# Reading a three-helix minibinder against an HD domain, one mutation at a time

The target is an HD domain-containing protein from the Terrabacteria group.

Target sequence: MRKGTTIPYLSHLFGVTSLVYEDGGDEDEAIAALLHDAVEDQGGRPTLALIEARLGPRVAAIVAGCSDCIVNADESKPPWRARKEEYLAHLADLVTHSRDDPLARSILRVSVADKLHNLRSIYADWRDVGNVVWERFTGGREGTLWYYRALIEAYRSGARSRWLGELERILSALETG

Starting binder, the first baseline: MDKKTFRSLKKFVEKALDSLKNVDFDDPKERELFLKIYNALSKIAKALFEDDDDEEIKEFLKDFGKQMDDLLDKYKKSQ

Predicted structure:
């Protein structure tokens, strides 16, 4: 998670893109990984529309599918828990179709890479400062662990990422510490 | 392109460019990743900004191009 970790925003984009390529991802998936946060902040639907017009519908669909909130400039984000629940519902829907839908598989690849990079950052900080790390997260320890456990369970239903084992190992370590 | 969208995409591109500047060219994995991200970022910037006639956007793309050329030069010299 970029906000609330010591990892710079730029390191996150670079890291997610690296994980996508290492998982066998293609250039569209890498482009989407690079762009996924541009839509979540202030850009909203106009930024997504421009991405679709200039980079194509596949890149735009992957960017949209990896974003837990797309708000216009005149809107505020929903509460943290509601955003995470909505994203989990979105993933549950994707995984029911992932066997027969290559776009769903692409979205899941980038989503797993993003969450692994976030979880690696949390784990690194947790090793440095222990449970004090949870003060940086809106959901606290229990909310954050709930979210990552739910993510992993959803991914296991349909994602084919090489990163699922590492997600599980890190989360298990955080849960027992 | 409207100004809010430009500012958002400009911020993204500048942050991605800064990430490329920090690549360790002595690390073979980082060298390979550099080229892949360089090519992706070039494609993104061209697609998003190249045909806009706004002078501020044209100036940004020109400056971006110079920085990307400098980065590619460093990559080539590291061989």
């Amino acid at each position: 998670m970029r906000k609330g970790t010591t990892i710079p925003y730029l390191s996150h984009l670079f890291g997610v893109t690296s994980l996508v390529y290492e998982d066998g991802g293609d250039e569209d998936e890498a482009i989407a990984a690079l762009l996924h946060d541009a839509v979540e902040d202030q850009g909203g639907r106009p930024t997504l529309a421009l991405i679709e017009a200039r980079l194509g519908p596949r890149v735009a669909a992957i960017v949209a599918g990896c974003s837990d909130c797309i708000v216009n400039a005149d809107e505020s984000k929903p509460p943290w828990r509601a955003r995470k629940e909505e994203y989990l519902a979105h993933l549950a829907d994707l995984v029911t179709h992932s066997r027969d839908d290559p776009l769903a598989r692409s979205i899941l690849r980038v989503s797993v890479a993003d969450k692994l990079h976030n979880l690696r950052s949390i784990y690194a900080d947790w090793r440095d400062v222990g449970n004090v790390v949870w003060e940086r997260f809106t959901g606290g320890r229990e909310g954050t662990l709930w979210y990552y456990r739910a993510l992993i369970e959803a991914y296991r239903s349909g994602a084919r990422s090489r990163w699922l084992g590492e997600l599980e190992r890190i989360l298990s370590a955080l849960e027992t510490g | 392109m409207d100004k809010k969208t430009f500012r958002s995409l400009k911020k993204f591109v500048e942050k991605a460019l800064d990430s490329l500047k920090n690549v360790d060219f002595d690390d073979p994995k980082e060298r390979e990743l550099f080229l892949k991200i360089y090519n992706a970022l070039s494609k993104i910037a061209k697609a998003l900004f190249e045909d806009d006639d706004d002078e501020e956007i044209k100036e940004f793309l020109k400056d971006f191009g110079k920085q990307m050329d400098d980065l590619l030069d460093k990559y080539k010299k590291s061989q």

Every structure and every verdict on binding below was computed; nothing was measured in a laboratory.

## The first two helices

Step 1 changed K to W at position 15 and S to I at position 19, both in the binder's helix 1. K15 only grazed the target's L10, while S19 packed against its F14. Together the mutations were predicted to weaken binding, so the baseline stayed. W15 found no steady partner, and I19 moved from F14 to L13. A likely reason is that the added greasy bulk was poorly used.

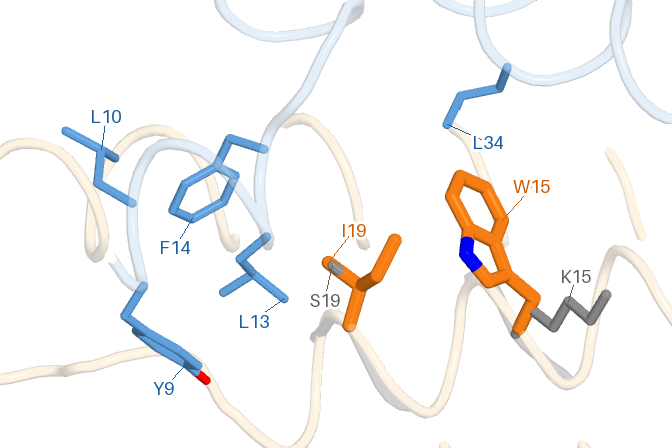
In gray, the binder's old K15 and S19; in orange, W15 and I19; in blue, the target's Y9, L10, L13, F14 and L34. Dashes in these pictures mark polar contacts in a single prediction; the text counts only contacts that most of the models share.

Step 2 combined A to V at position 16 in helix 1 with K to E at position 36 and A to V at position 47, both in helix 2. A16 had no steady contact, K36 lay against the target's Y21, and A47 touched R54 and L55, with its backbone hydrogen-bonded to R54. The modelled interface deteriorated sharply, and the baseline was kept. The model settled on no trustworthy arrangement, so the new contacts cannot be read. Reversing the charge at 36 may have hurt, but the three mutations were not separated.

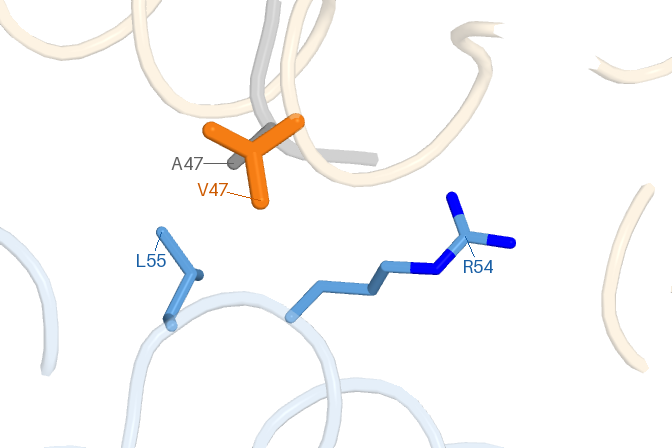
A to V at position 47 of the binder, near the target's R54 and L55.

Step 3 was a single mutation, K to Q at position 4, near the start of helix 1. K4 made only slight contact with the target's A73. Predicted binding was unchanged, and the baseline stayed. Q4 touched A73 just as lightly, so losing the positive charge probably mattered little here.

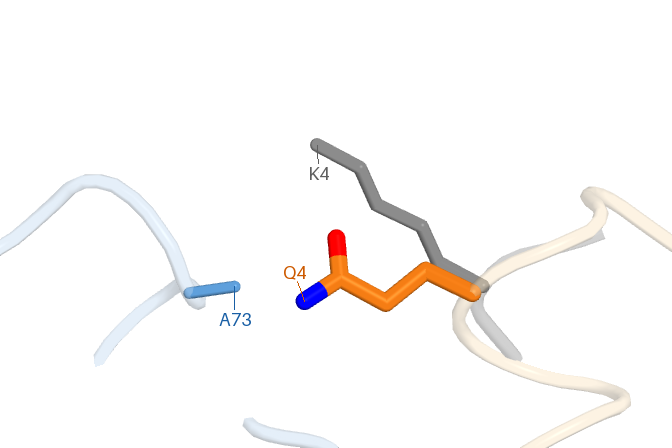
K to Q at position 4 of the binder, beside the target's A73.

Step 4 paired V to Y at position 23, in the loop after helix 1, with K to R at position 36. V23 packed on the target's F14, and K36 on Y21. The pair was predicted to weaken binding and was not carried forward. Yet Y23 kept F14 and added L10, while R36 still lay on Y21. The contacts do not explain the loss.

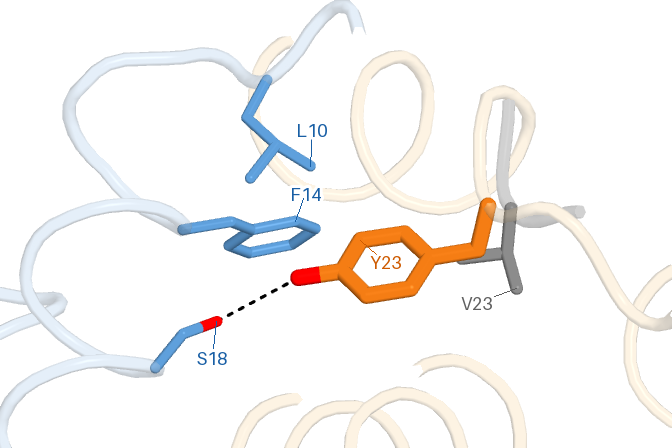
V to Y at position 23 of the binder, with the target's L10, F14 and S18.

## The loop at position 52 and the helices around it

Step 5 changed D to E at position 52, in the loop after helix 2. D52 had no steady contact with the target. This mutation was predicted to strengthen binding, and the design carrying E52 became the baseline. E52 formed a salt bridge with the target's R54, although the backbone hydrogen bond from the binder's A47 to R54 was lost. Glutamate carries the same charge on a longer side chain, which probably helped it engage the arginine.

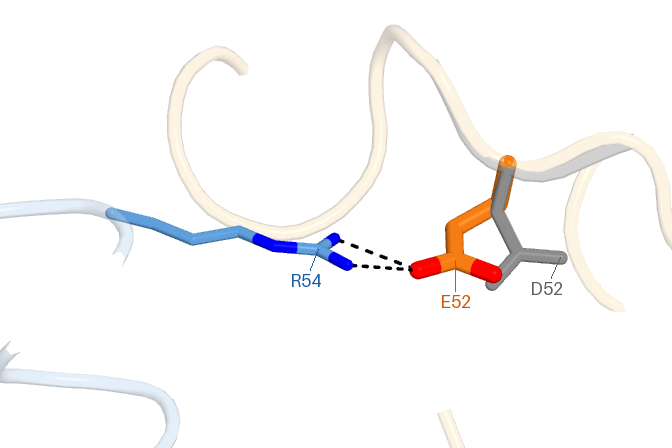
D to E at position 52 of the binder, facing the target's R54.

Step 6 changed T to A at position 5 in helix 1, where T5 packed on the target's T47. On its own, the mutation was predicted to destabilize the complex, and the baseline held. A5 shifted to P46, and the binder's L48 lost its contact with L50. The smaller side chain may have filled this spot less well, even though S8 and K11 both gained contact with Q42.

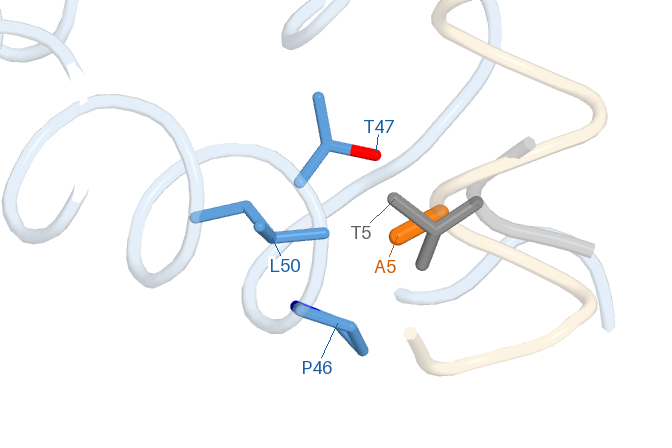
T to A at position 5 of the binder, near the target's P46, T47 and L50.

Step 7 went to helix 3, with L to K at position 61. L61 had no steady contact with the target. Predicted binding was reduced all the same, and the baseline remained. K61 touched nothing on the target either, but T5 lost T47, and S8 lost a hydrogen bond to the backbone of A38. Swapping a greasy side chain for a charged one may have disturbed the binder itself, which these contacts cannot confirm.

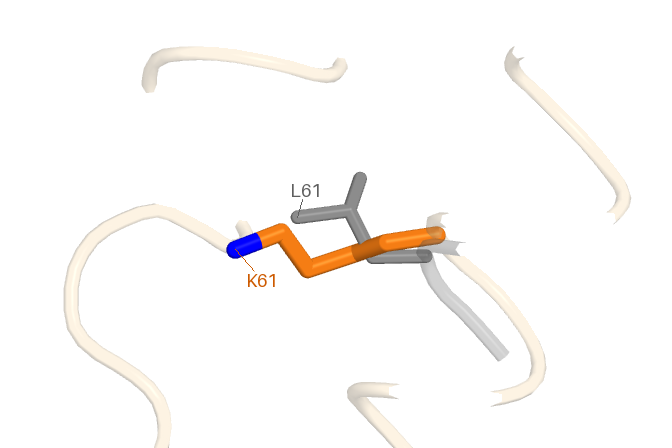
L to K at position 61 of the binder, with no target residue close enough to be drawn.

Step 8 joined T to V at position 5, L to I at position 9 and D to S at position 63. T5 and L9 both packed on the target's T47; D63, in helix 3, had no steady contact. The trio was predicted to weaken binding, leaving the baseline in place. V5 kept T47 and added P46, I9 kept T47, and S63 still touched nothing. The contacts offer no clear reason.

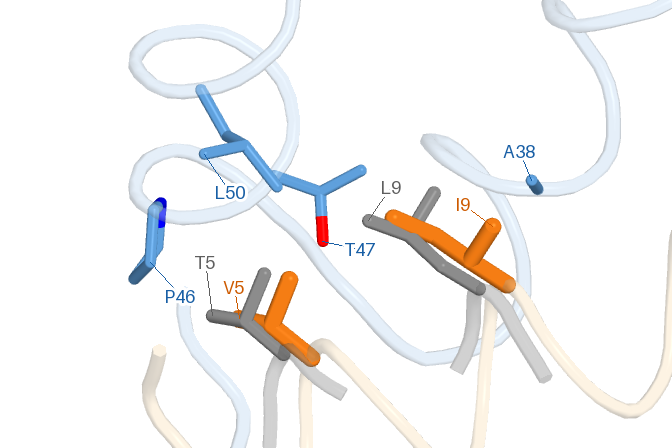
T to V at position 5 and L to I at position 9 of the binder, with the target's A38, P46, T47 and L50.

## The middle of helix 2 and its neighbors

Step 9 made three mutations in helix 2: K to L at position 36, K to Y at position 43 and I to V at position 44. K36 packed on the target's Y21, K43 held a salt bridge with E27 and touched I31, and I44 sat against I31, L34 and L35. The modelled interface deteriorated by a large margin, and the baseline was unchanged. L36 kept Y21, Y43 packed on I31 and L55, and V44 traded L34 for L55. Uncharged tyrosine cannot replace the salt bridge to E27, a plausible part of the damage.

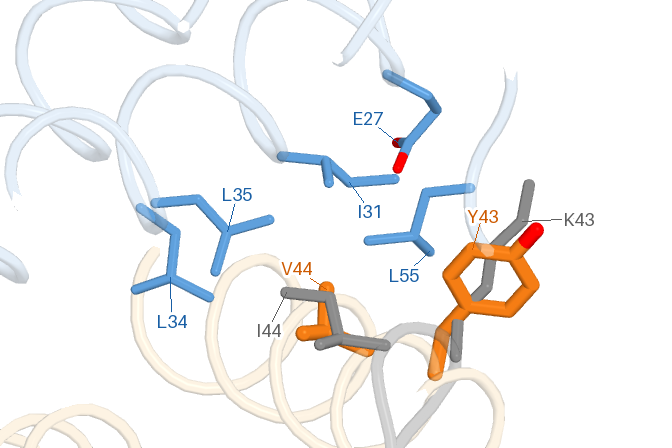
K to Y at position 43 and I to V at position 44 of the binder, near the target's E27, I31, L34, L35 and L55.

Step 10 returned to the loop with E to A at position 52. In the baseline, E52 was salt-bridged to the target's R54. Removing it was predicted to weaken binding greatly, so E52 stayed. A52 made no steady contact. With no charge to offer R54, alanine probably gave up a useful attraction; the contacts of T5 with T47 and of L48's backbone with R54 went too.

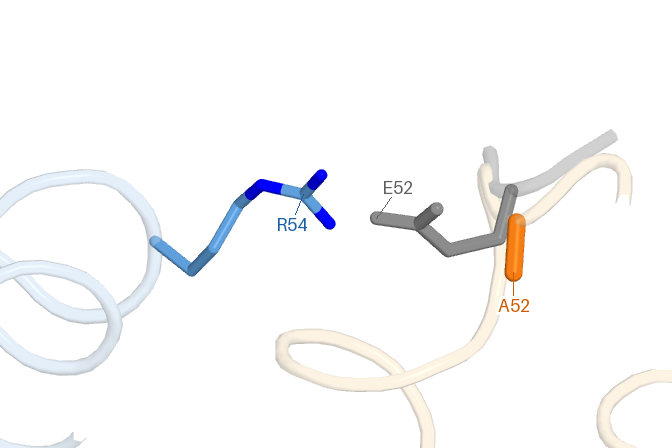
E to A at position 52 of the binder, with the target's R54.

Step 11 combined K to N at position 11 in helix 1, A to L at position 40 in helix 2 and K to N at position 62 in helix 3. A40 merely brushed the target's I31 and L34; K11 and K62 had no steady contact. The set was predicted to stabilize the complex, and all three mutations entered the baseline. L40 now packed on Y21, E27, A30, I31 and L34, while N11 grazed Q42 and N62 touched nothing. The larger greasy side chain at 40 is the likeliest contributor, though it was never tested alone.

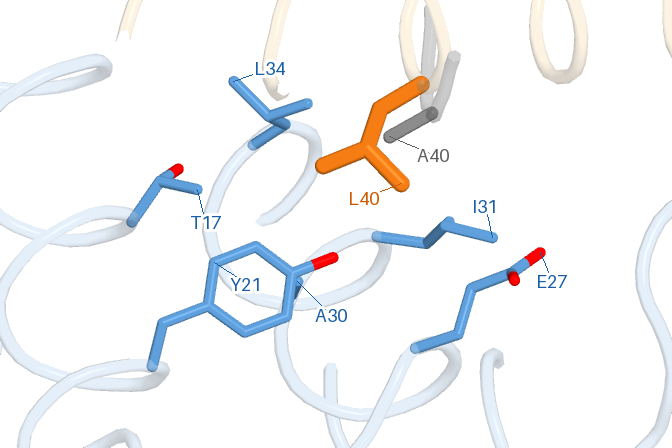
A to L at position 40 of the binder, among the target's T17, Y21, E27, A30, I31 and L34.

## Both helices against the greasy groove

Step 12 put A to L at position 16 together with L to V at position 20, both in helix 1. A16 lightly touched the target's F14, and L20 packed on it. Predicted binding was much reduced, and the baseline stood. L16 turned to L13, V20 kept F14, and K29 lost a salt bridge with E22. Extra bulk at 16 may fit poorly, but the shortened side chain at 20 could share the blame.

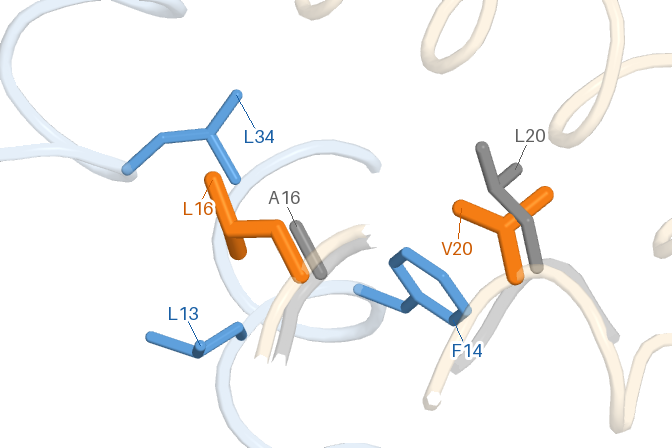
A to L at position 16 and L to V at position 20 of the binder, near the target's L13, F14 and L34.

Step 13 changed I to M at position 37 and K to R at position 43 in helix 2. I37 packed on the target's F14 and T17; K43 packed on E27 and formed a salt bridge with it. The pair was predicted to weaken binding and was dropped. M37 kept both partners, and R43 kept its salt bridge while adding I31. Nearby, however, L33 lost F14 and S18, and K29 lost E22, which may explain some of the decline.

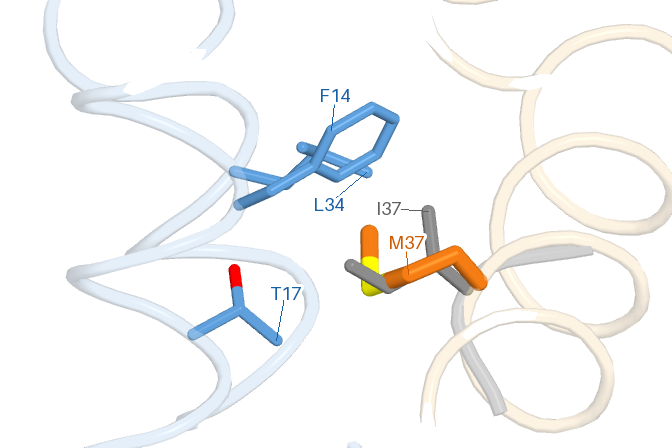
I to M at position 37 of the binder, with the target's F14, T17 and L34.

Step 14 tried T to A at position 5 again, now with V to F at position 13, also in helix 1. T5 packed on the target's T47 and L50; V13 had no steady contact. This time the modelled interface improved, and both mutations joined the baseline. A5 packed on P46 and T47, D2 gained P46, and I37 gained L34, while F13 still touched nothing. Alanine alone had done worse in an earlier baseline, so F13 or the changed background may matter; the contacts cannot say which.

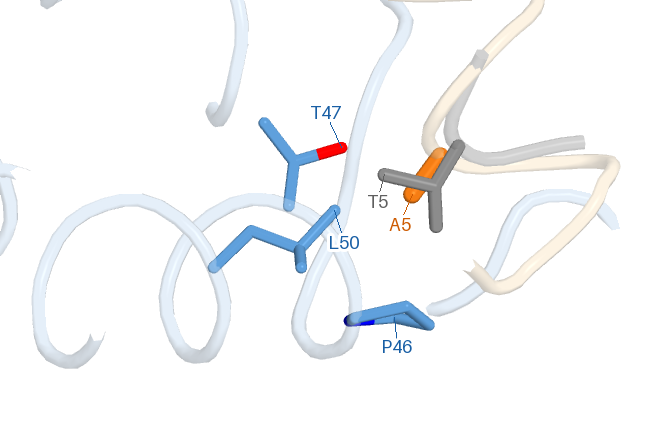
T to A at position 5 of the binder, beside the target's P46, T47 and L50.

Step 15 tested A to S at position 16 alone, where A16 grazed the target's F14. Predicted binding was unchanged, and A16 was retained. S16 packed more firmly on F14, without apparent benefit. Serine is also small, which may be why it was tolerated.

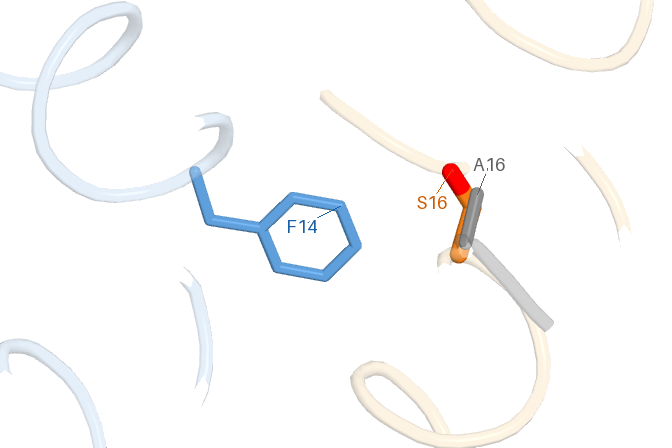
A to S at position 16 of the binder, next to the target's F14.

Step 16 paired A to F at position 16 with D to P at position 18. A16 grazed the target's F14, and D18 had no steady contact. The two were predicted to destabilize the complex severely, and neither was kept. F16 packed on L13, F14 and L34, but F12 lost L13, L33 lost S18 and I37 lost L34. Proline tends to disrupt helices, so P18 may have undone any gain from F16.

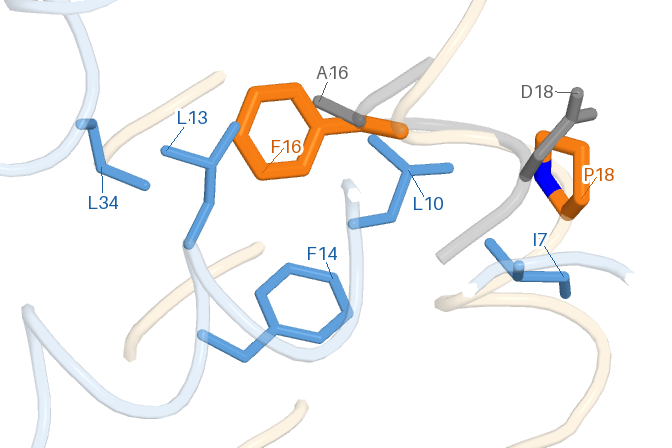
A to F at position 16 and D to P at position 18 of the binder, with the target's I7, L10, L13, F14 and L34.

Step 17 isolated L to I at position 9, where L9 packed on the target's T47 and L50. Predicted binding held level, and the baseline kept L9. I9 retained T47 but lost L50. The two side chains are equally greasy and similar in size, which probably explains the small effect.

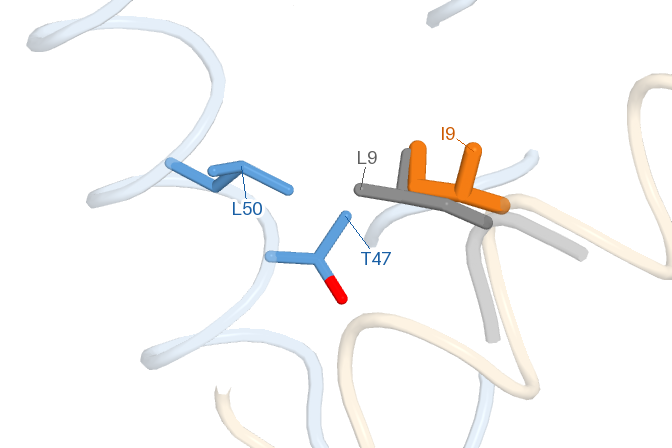
L to I at position 9 of the binder, near the target's T47 and L50.

Step 18 joined N to Q at position 22, at the end of helix 1, with I to S at position 37. N22 brushed the target's M1, and I37 packed on F14, T17 and L34. The pair was predicted to weaken binding, and the baseline was left as it was. Q22 reached Y9, but S37 kept only F14. A small polar side chain probably suits this greasy site poorly, although Q22 was not ruled out as a cause.

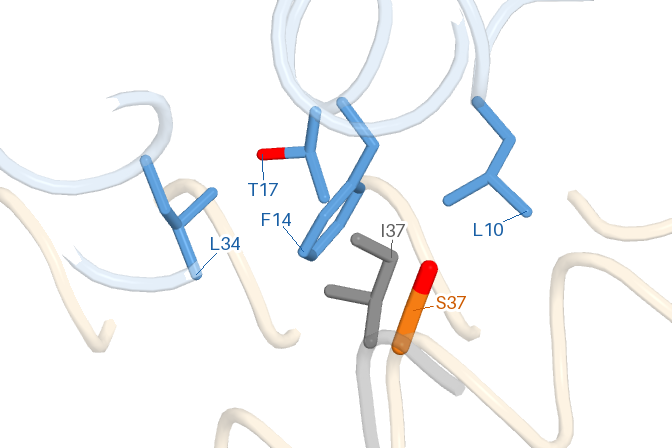
I to S at position 37 of the binder, with the target's L10, F14, T17 and L34.

The best design overall was therefore the baseline from step 14, with E52, N11, L40, N62, A5 and F13. It is predicted to bind far more strongly than the start.

Final binder: MDKKAFRSLKNFFEKALDSLKNVDFDDPKERELFLKIYNLLSKIAKALFEDEDDEEIKEFLNDFGKQMDDLLDKYKKSQ

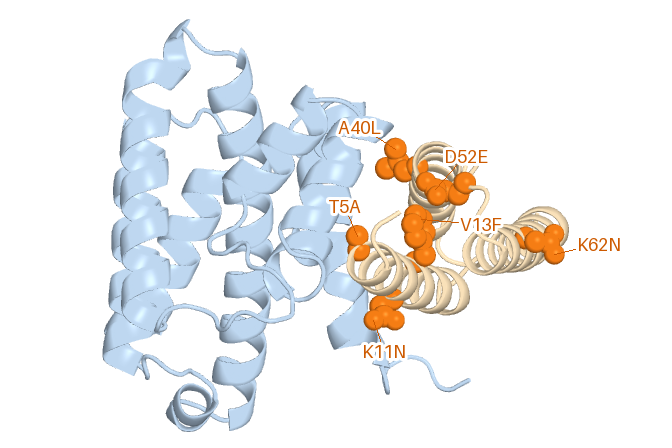
The whole final complex, with the target in pale blue, the binder in pale orange and the side chains that differ from the start as orange spheres.

## What this target wants from a binder

The predictions favor two helices that press greasy side chains into the target's groove. F12, L20, L33, I37, L40 and I44 line its center, around L13, F14, I31, L34 and L35, while L9 and L48 reach T47 and L50. Position 9 accepts leucine or isoleucine. Position 37 seems to want isoleucine, though both of its replacements came with partners. Leucine at 40 looks valuable, but it also arrived in company.

Charge matters at the edges. Glutamate at 52, facing the target's R54, has the clearest support: gaining it helped and removing it hurt, each time as a single mutation. Lysine at 43 pairs with E27, and lysine at 36 lies along Y21; every set that replaced either one fared worse, though neither was tested alone.

Position 16 is best kept small: alanine and serine scored alike, while every set with a larger side chain there did much worse. Alanine at 5 depends on its surroundings. The predictions also advise against proline within helix 1 and against assuming that residues far from the target are free to change, as position 61 shows. Finally, more contacts did not always mean stronger predicted binding.